Single-residue edits to a minibinder for a Listeria XRE family transcriptional regulator

The target was an XRE family transcriptional regulator from Listeria, possibly a single domain of the protein.

Target sequence: MFDLKYVKRKRLEIGYSLKDMADLLDIKNASTYYKYENGSYSFKAEMLPKLANALDCDIENFFKEKLSKTEINNKESCFNQEARK

Starting binder: NEEEEEEEEEEEDEGPSGGLRRQVRALKKEENAFLARSDSRQIMLTRLIRSSNGKEARKYQRMLELASEYLAIRMAPYFKKINELKQQIAALN

Here is the predicted structure of the unmutated complex.
């Protein structure tokens, strides 16, 4: 399970705007990046190296919290629920 | 499902979808302006949390959470309307 709260926290701590993140990930619109960060879109595996580099962290940091055994089986979009939407 | 999105930036289609594409572009412009204001606020609140402690830091943290929730509430109508317009455009192809 992907930790969207961690992604948002790191972005805000660094001081990057949603547009900055879109530019760093080669995404056309800030609103499209926002959809990834809020859980409406799922980050693709190919995006994770750029995401980790932009946030100055490791890819594994995105997955630490969700590895509770019971939480994996809940509704596919657990990411969306965890991100509040 | 609603995730896809290499959202189109084509605005010159004069056919039956031209007016719909202009509406999509206008709505995206409003989205981006609102996102920029929300970003400024959330970054400022994050900075305030870092420069404070105890009760004040918790206050700013709650304000940041509320700002994030407000952003989600305000963005949902834009996403919904833009998706509806894009479906209408696709139906004309």
């Amino acid at each position: 399970m992907f930790d969207l709260k961690y992604v948002k926290r790191k972005r805000l701590e660094i001081g990057y705007s949603l547009k900055d993140m879109a530019d760093l990930l080669d995404i056309k619109n800030a609103s499209t990046y926002y959809k990834y960060e809020n859980g409406s879109y799922s980050f693709k595996a190919e995006m994770l190296p750029k995401l980790a580099n932009a946030l100055d962290c490791d890819i594994e940091n995105f997955f630490k919290e969700k590895l509770s055994k019971t939480e994996i089986n809940n509704k596919e979009s657990c990411f969306n629920q965890e991100a509040r939407k | 499902n609603e995730e896809e999105e290499e959202e189109e930036e084509e605005e010159e289609d004069e056919g039956p979808s031209g007016g719909l594409r202009r509406q999509v572009r206008a709505l995206k412009k409003e989205e981006n302006a609102f996102l920029a204001r929300s970003d400024s606020r959330q970054i400022m609140l994050t900075r305030l949390i870092r420069s404070s402690n105890g009760k004040e830091a918790r206050k700013y943290q709650r304000m940041l959470e509320l700002a994030s929730e407000y952003l989600a509430i305000r963005m949902a109508p834009y996403f919904k309307k833009i998706n509806e317009l894009k479906q209408q455009i696709a139906a004309l192809n």

All structures were computed, and every binding outcome was inferred from them rather than measured.

1. Leu71→Asn, in the binder's third helix, was predicted to be very harmful. Leucine had rested against target Tyr34. Asparagine still reached that residue, but the binder moved and its Glu5 no longer lay against target Tyr41. A polar amide was probably a poor substitute for a hydrocarbon side chain beside the aromatic ring. The starting design remained the current lead.

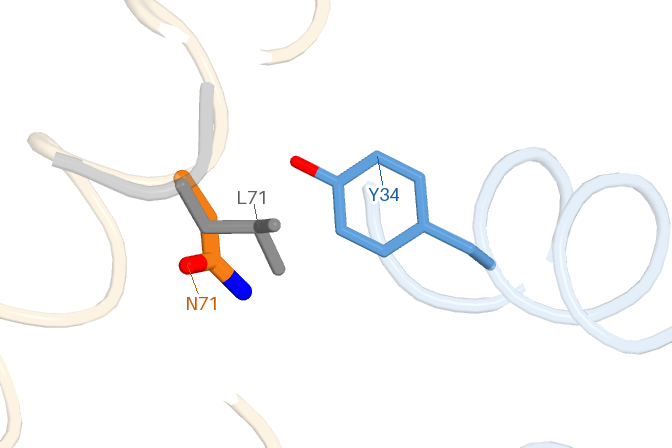
Leu71→Asn beside target Tyr34, with the old binder overlaid on the new pose and, as in all close-ups, the old side chain gray, the new one orange and target residues blue. Here and below, any dashes link polar atoms that lie close in one sampled model; the discussion ignores those that don't recur across predictions.

2. For Glu5→Asp, in the first helix, the predicted effect was neutral. Glutamate had hydrogen-bonded to target Tyr41 and lain against it, whereas the shorter aspartate made no lasting contact and the binder settled differently. The interaction with Tyr41 therefore appeared dispensable, although the edit offered no gain and was not kept.

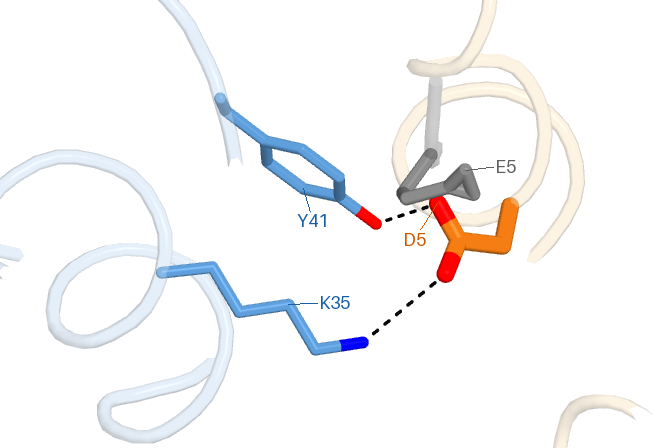
Glu5→Asp with target Lys35 and Tyr41.

3. Glu9→Lys was predicted to be harmless. Neither side chain at this first-helix position engaged the target consistently, which probably explained why reversing the charge mattered so little. Binder Glu5 again lost its close fit against target Tyr41, with no evident cost. The current lead was unchanged.

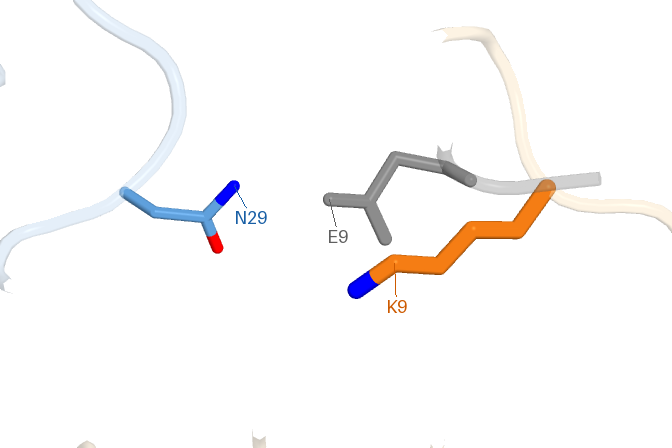
Glu9→Lys with target Asn29.

4. Gln42→Ile, in the second helix, had a strongly negative predicted effect. Glutamine had hydrogen-bonded to target Lys8, which isoleucine's side chain could not do, and the new residue only grazed target Leu12. The binder shifted, drawing its Ile43 off target Gly15. A new salt bridge from binder Glu31 to target Lys35 and hydrogen bonds from binder Asn32 to target Ser31 did not compensate. A branched, nonpolar side chain seemed ill suited to a site beside lysine, and the edit was dropped.

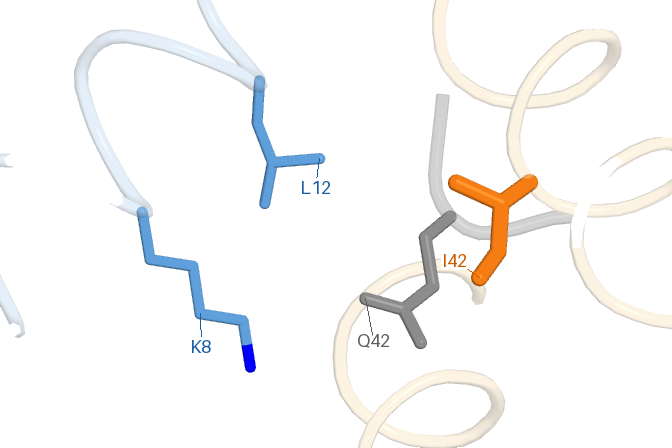
Gln42→Ile with target Lys8 and Leu12.

5. The predicted effect of Ile43→Phe was negligible. Isoleucine, on the second helix, had sat against target Gly15, and the larger ring spread across target Leu12, Gly15, Tyr16 and Ser17. As the binder adjusted, the backbone of its Ala72 gained a hydrogen bond to target Tyr34 and its Glu5 lifted off target Tyr41. The site evidently had room for an aromatic group, but the wider contact brought no advantage, and Ile43 stayed.

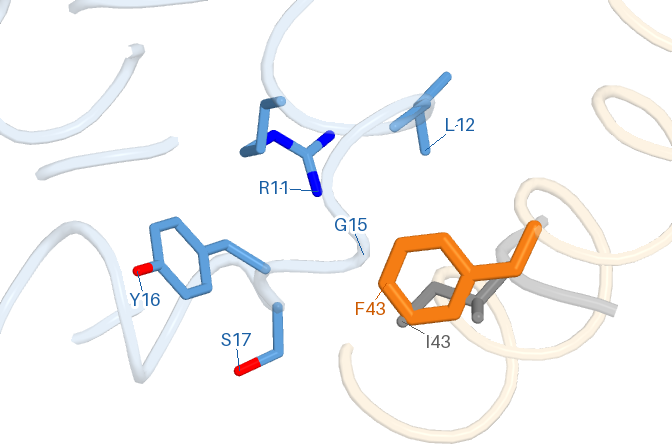
Ile43→Phe with target Arg11, Leu12, Gly15, Tyr16 and Ser17.

6. Ile43→Val was predicted to be harmful and was not kept. Valine still met target Gly15, but the binder was displaced: its Asn32 formed hydrogen bonds to target Asn29 and Ser31, and its Glu5 lost its fit against target Tyr41. Because glycine has no side chain, the binder must supply the bulk that fills the space over it. The tolerance of phenylalanine but not valine suggested that this required at least the size of isoleucine.

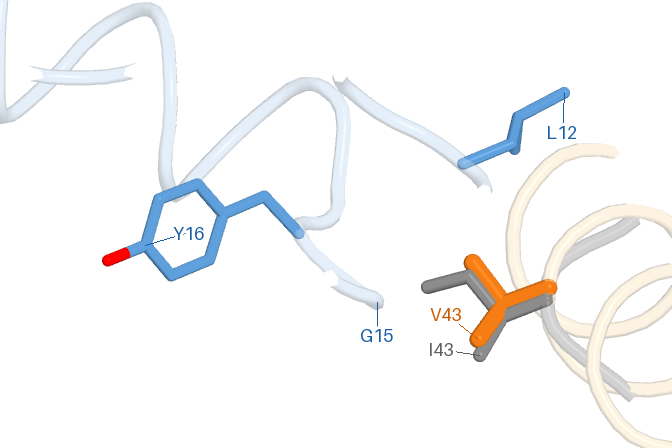
Ile43→Val with target Leu12, Gly15 and Tyr16, the old binder overlaid on the new pose.

7. With Asp39→Phe, the predicted effect was strongly negative. From the second helix, aspartate had formed a salt bridge with target Arg11, hydrogen-bonded to the backbone of target Leu18, and nestled against target Ser17 and Leu18. The variant could not be placed reliably on the target, so its contacts were unknown. A bulky, uncharged ring could supply neither polar interaction, which suggested that the small carboxylate had served as an anchor. Asp39 was retained.

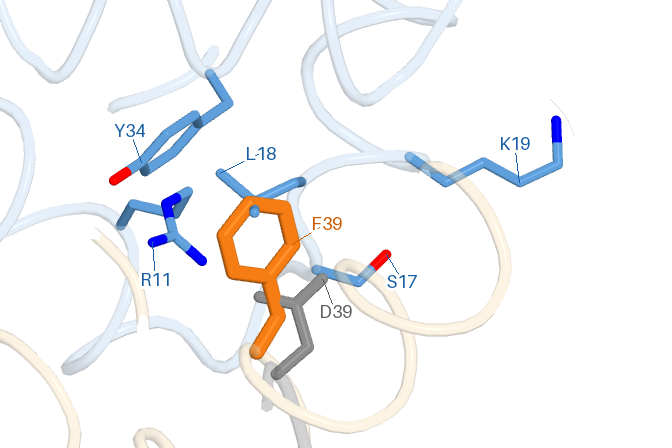
Asp39→Phe with target Arg11, Ser17, Leu18, Lys19 and Tyr34, the variant overlaid on the earlier design's pose.

8. Leu64→Tyr, in the third helix, was predicted to be very harmful. Leucine had only brushed target Leu12, and tyrosine made fuller contact with it, so the contacts did not explain the loss. The larger, partly polar ring may have fitted poorly among the binder's own helices. The current lead kept Leu64.

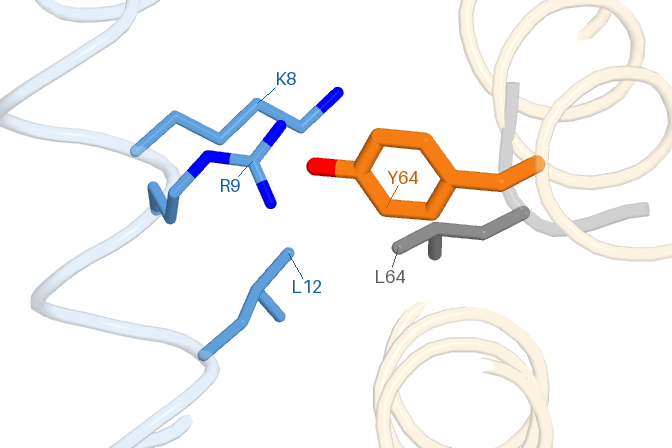
Leu64→Tyr with target Lys8, Arg9 and Leu12.

9. Glu4→Val had a neutral predicted effect. This first-helix residue had hydrogen-bonded to target Tyr41 through its backbone, while valine made only a glancing contact there. As with the edit at binder position 5, loosening the link to Tyr41 appeared to cost little. The edit was not carried forward.

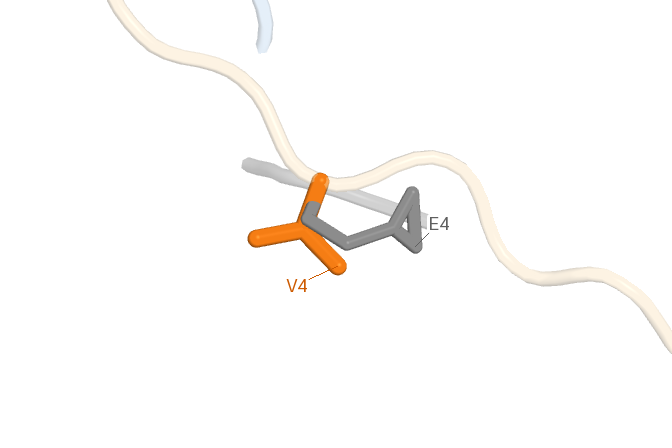
Glu4→Val, with no target residue near enough to be drawn.

10. Glu69→Ser was predicted to be very harmful. The glutamate, in the third helix, had made no persistent contact with the target, yet the variant yielded no dependable model of the complex. The interface contacts gave no reason for this. Serine favors helices less than glutamate does, so a weakened binder helix was one possibility. Glu69 stayed in place.

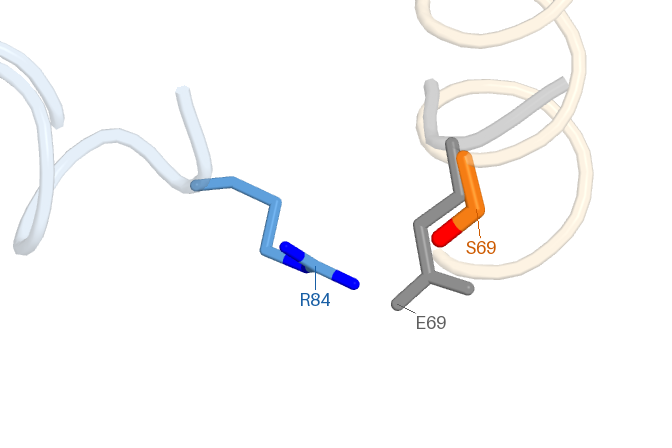
Glu69→Ser with target Arg84, the variant overlaid on the earlier design's pose.

11. For Glu7→Gln, the predicted effect was positive. Glutamate had skimmed target Lys28, Asn29 and Thr32, whereas glutamine had no regular partner on the target and the binder took up a different position. No contact of the new side chain accounted for the gain. Removing a charge from the very acidic first helix may have eased repulsion within the binder. This variant became the current lead.

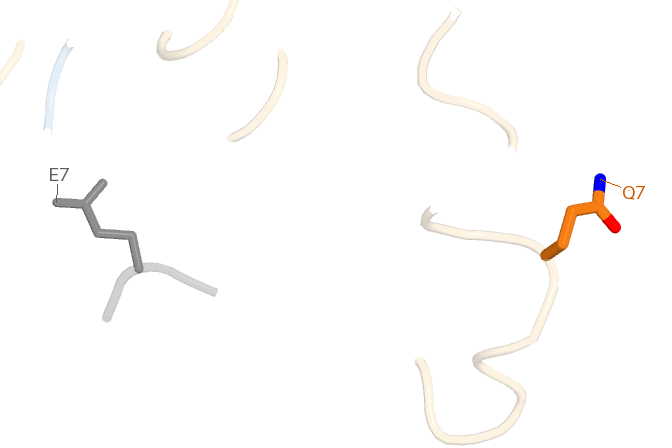
Glu7→Gln, with the old binder overlaid on the new pose and no target residue near enough to be drawn.

12. Gln42→His had a negative predicted effect. In the current lead, glutamine both hydrogen-bonded to target Lys8 and leaned on target Leu12; histidine kept only the Leu12 contact. The binder moved, bringing its Glu3 and Glu6 against target Tyr41 and pairing Glu6 with target Lys35, but these additions did not offset the loss. The rigid ring was probably a poorer neighbor for Lys8 than the amide, and the edit was discarded.

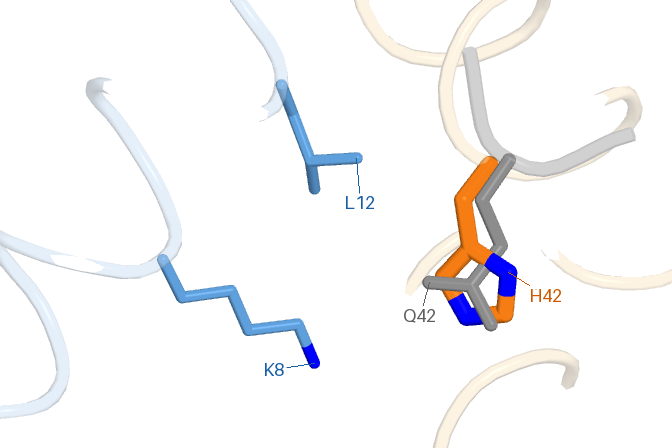
Gln42→His with target Lys8 and Leu12.

13. Glu31→Asp, in the second helix, was predicted to be harmless. Glutamate had hydrogen-bonded to target Ser31 and fitted against it, while the shorter aspartate scarcely reached it. Elsewhere, binder Glu2 met target Tyr41, and binder Glu6 gained a salt bridge to target Lys35 and a hydrogen bond to Tyr41. Either the bond to Ser31 was worth little or these contacts replaced it. The current lead did not change.

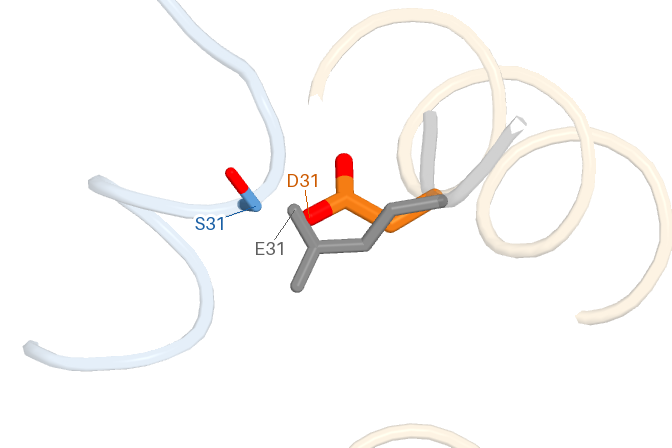
Glu31→Asp with target Ser31.

14. Leu35→Met was predicted to be helpful. Leucine, on the second helix, had occupied a patch formed by target Leu18, Ala30, Ser31 and Tyr34. Methionine engaged Leu18, Ala30 and Ser31 but not Tyr34 in this model, and binder Glu31 no longer pressed against target Ser31. The gain thus did not come from broader contact; the flexible, unbranched side chain may have conformed better to this largely nonpolar surface. The variant, carrying Gln7 and Met35, became the current lead.

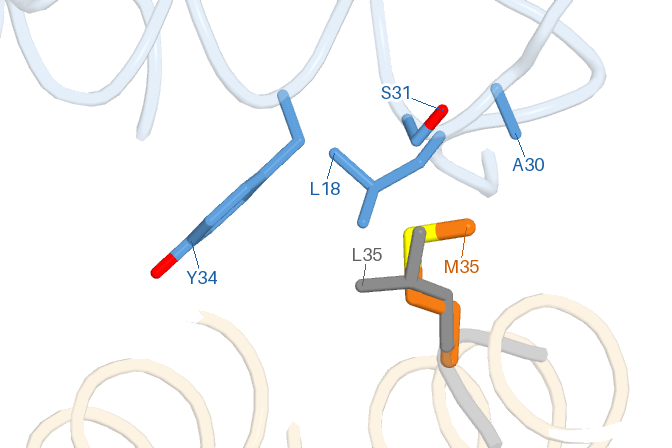
Leu35→Met with target Leu18, Ala30, Ser31 and Tyr34.

15. The predicted effect of Glu3→Pro was neutral. Glu3 had lain against target Tyr41 in the starting design but had no stable contact in the current lead, and proline had none either. Proline usually disrupts helices, although it is often tolerated in the first turn, which probably applied here. The edit was not adopted.

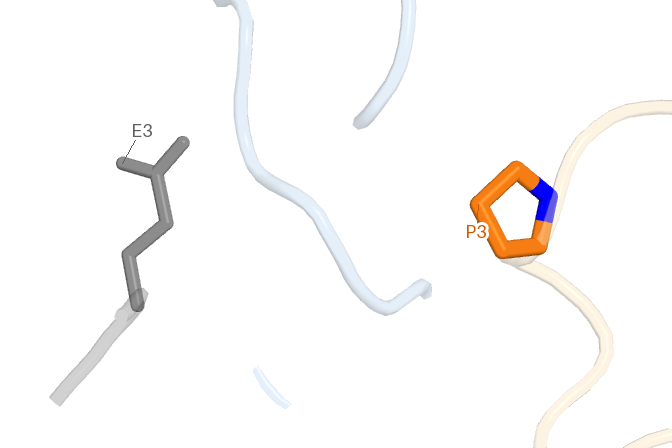
Glu3→Pro, with the old binder overlaid on the new pose and no target residue near enough to be drawn.

16. Leu71→His had a strongly negative predicted effect. Leucine had been seated against target Tyr34, and with histidine the binder's placement became too uncertain to assign contacts. Both polar replacements at this position, an amide and an imidazole ring, had now fared very poorly. Together they suggested that Tyr34 needed a nonpolar partner here, and Leu71 was retained.

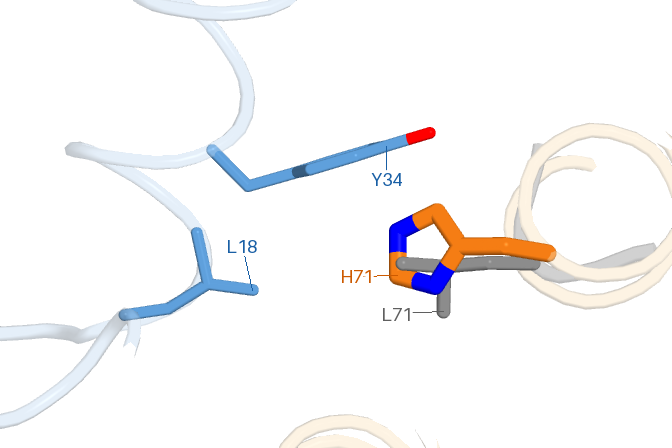
Leu71→His with target Leu18 and Tyr34, the variant overlaid on the earlier design's pose.

17. Gln42→Asp was predicted to be harmless. In the current lead, glutamine made only marginal contact with target Lys8 and Leu12, so there was less to lose than in earlier variants at this position. Aspartate settled against Leu12, as did binder Leu64 after the binder repositioned. A small acidic group may have suited the vicinity of Lys8 better than isoleucine or histidine, although no salt bridge appeared. Gln42 remained.

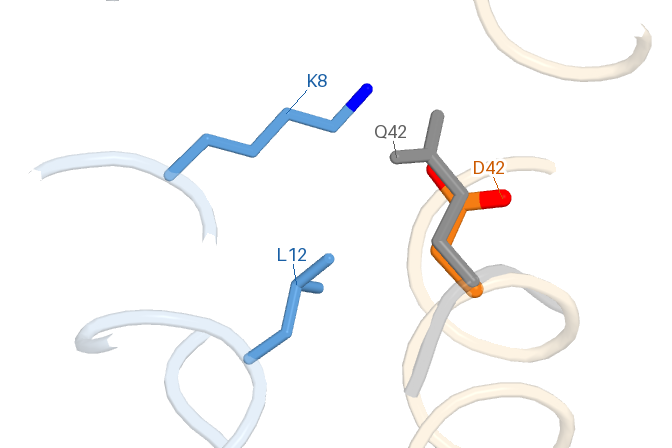
Gln42→Asp with target Lys8 and Leu12, the old binder overlaid on the new pose.

18. For Glu31→Ala, the predicted effect was positive. By this stage the glutamate only brushed target Ser31; alanine made no sustained contact, and the binder's position changed. Since shortening the acid to aspartate had been neutral, the benefit may have come from shedding a poorly paired charge or from alanine's strong preference for helices. The variant became the current lead, adding Ala31 to Gln7 and Met35.

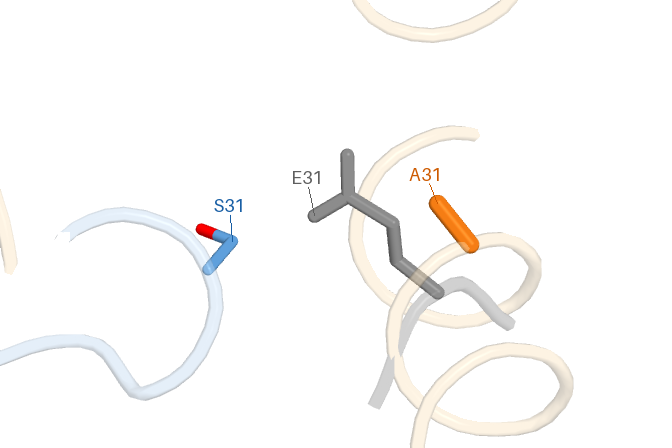
Glu31→Ala with target Ser31.

19. Glu6→Asp had a neutral predicted effect. Glutamate had stayed largely clear of the target, whereas aspartate formed a salt bridge with target Lys35, hydrogen-bonded to target Tyr41, and lay against target Thr32 and Tyr41. The binder shifted, its Glu2 meeting Tyr41 and its Glu3 contacting and hydrogen-bonding to target Tyr36. These exposed interactions may have been too easily replaced by water to add anything, and the edit was not kept.

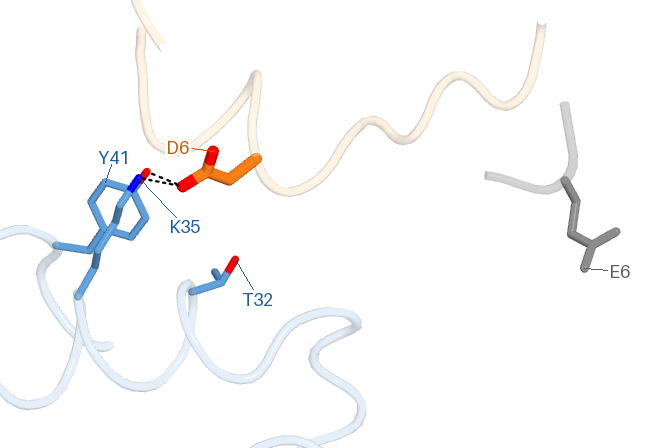
Glu6→Asp with target Thr32, Lys35 and Tyr41, the old binder overlaid on the new pose.

The best design overall combined Glu7→Gln, Leu35→Met and Glu31→Ala. It was predicted to be a large improvement on the starting binder, and its interface was modelled with confidence.

Final binder: NEEEEEQEEEEEDEGPSGGLRRQVRALKKEANAFMARSDSRQIMLTRLIRSSNGKEARKYQRMLELASEYLAIRMAPYFKKINELKQQIAALN

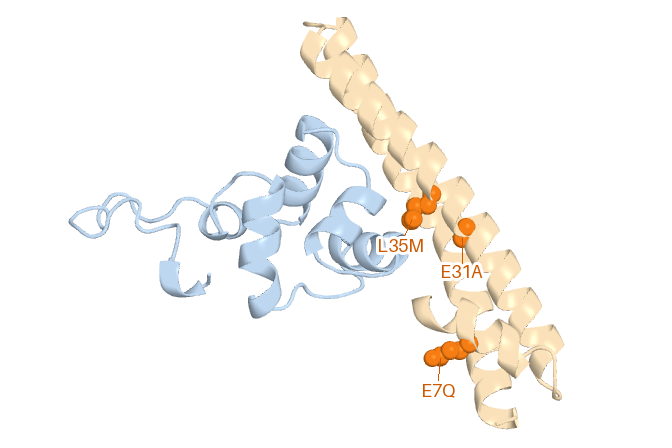
The whole final complex, with the target pale blue, the binder pale orange and the side chains that differ from the start as orange spheres.

The predictions favored an interface carried by the binder's second and third helices, with nonpolar side chains gathered around target Tyr34. Binder Met35, preferred over leucine, covered target Leu18, Ala30, Ser31 and Tyr34 in the final model. Binder Leu71, Met75 and Phe79 also met Tyr34, with Phe79 extending to target Ser31 and Lys35. Beside this cluster, the models favored a small acid at binder position 39, where aspartate paired with target Arg11 and the backbone of target Leu18.

Further along the site, the predictions favored a hydrophobic residue at least as large as isoleucine at binder position 43, over target Gly15, and glutamine or aspartate at position 42, near target Lys8. Binder Ser68 also hydrogen-bonded to Lys8, binder Leu64 met target Leu12, and binder Thr46 rested on target Leu12 and Glu13. Positions 46, 68, 75 and 79 were never varied, so their roles were inferred from contacts alone.

The predictions disfavored polar residues at binder position 71, phenylalanine at 39, isoleucine or histidine at 42, valine at 43, tyrosine at 64 and serine at 69. Added contacts from the acidic first helix, of which only Glu2 engaged the final target surface at Lys28 and Asn29, were not a dependable source of improvement. The models instead favored uncharged residues at peripheral positions 7 and 31, with the nonpolar cluster and the Asp39 anchor left intact.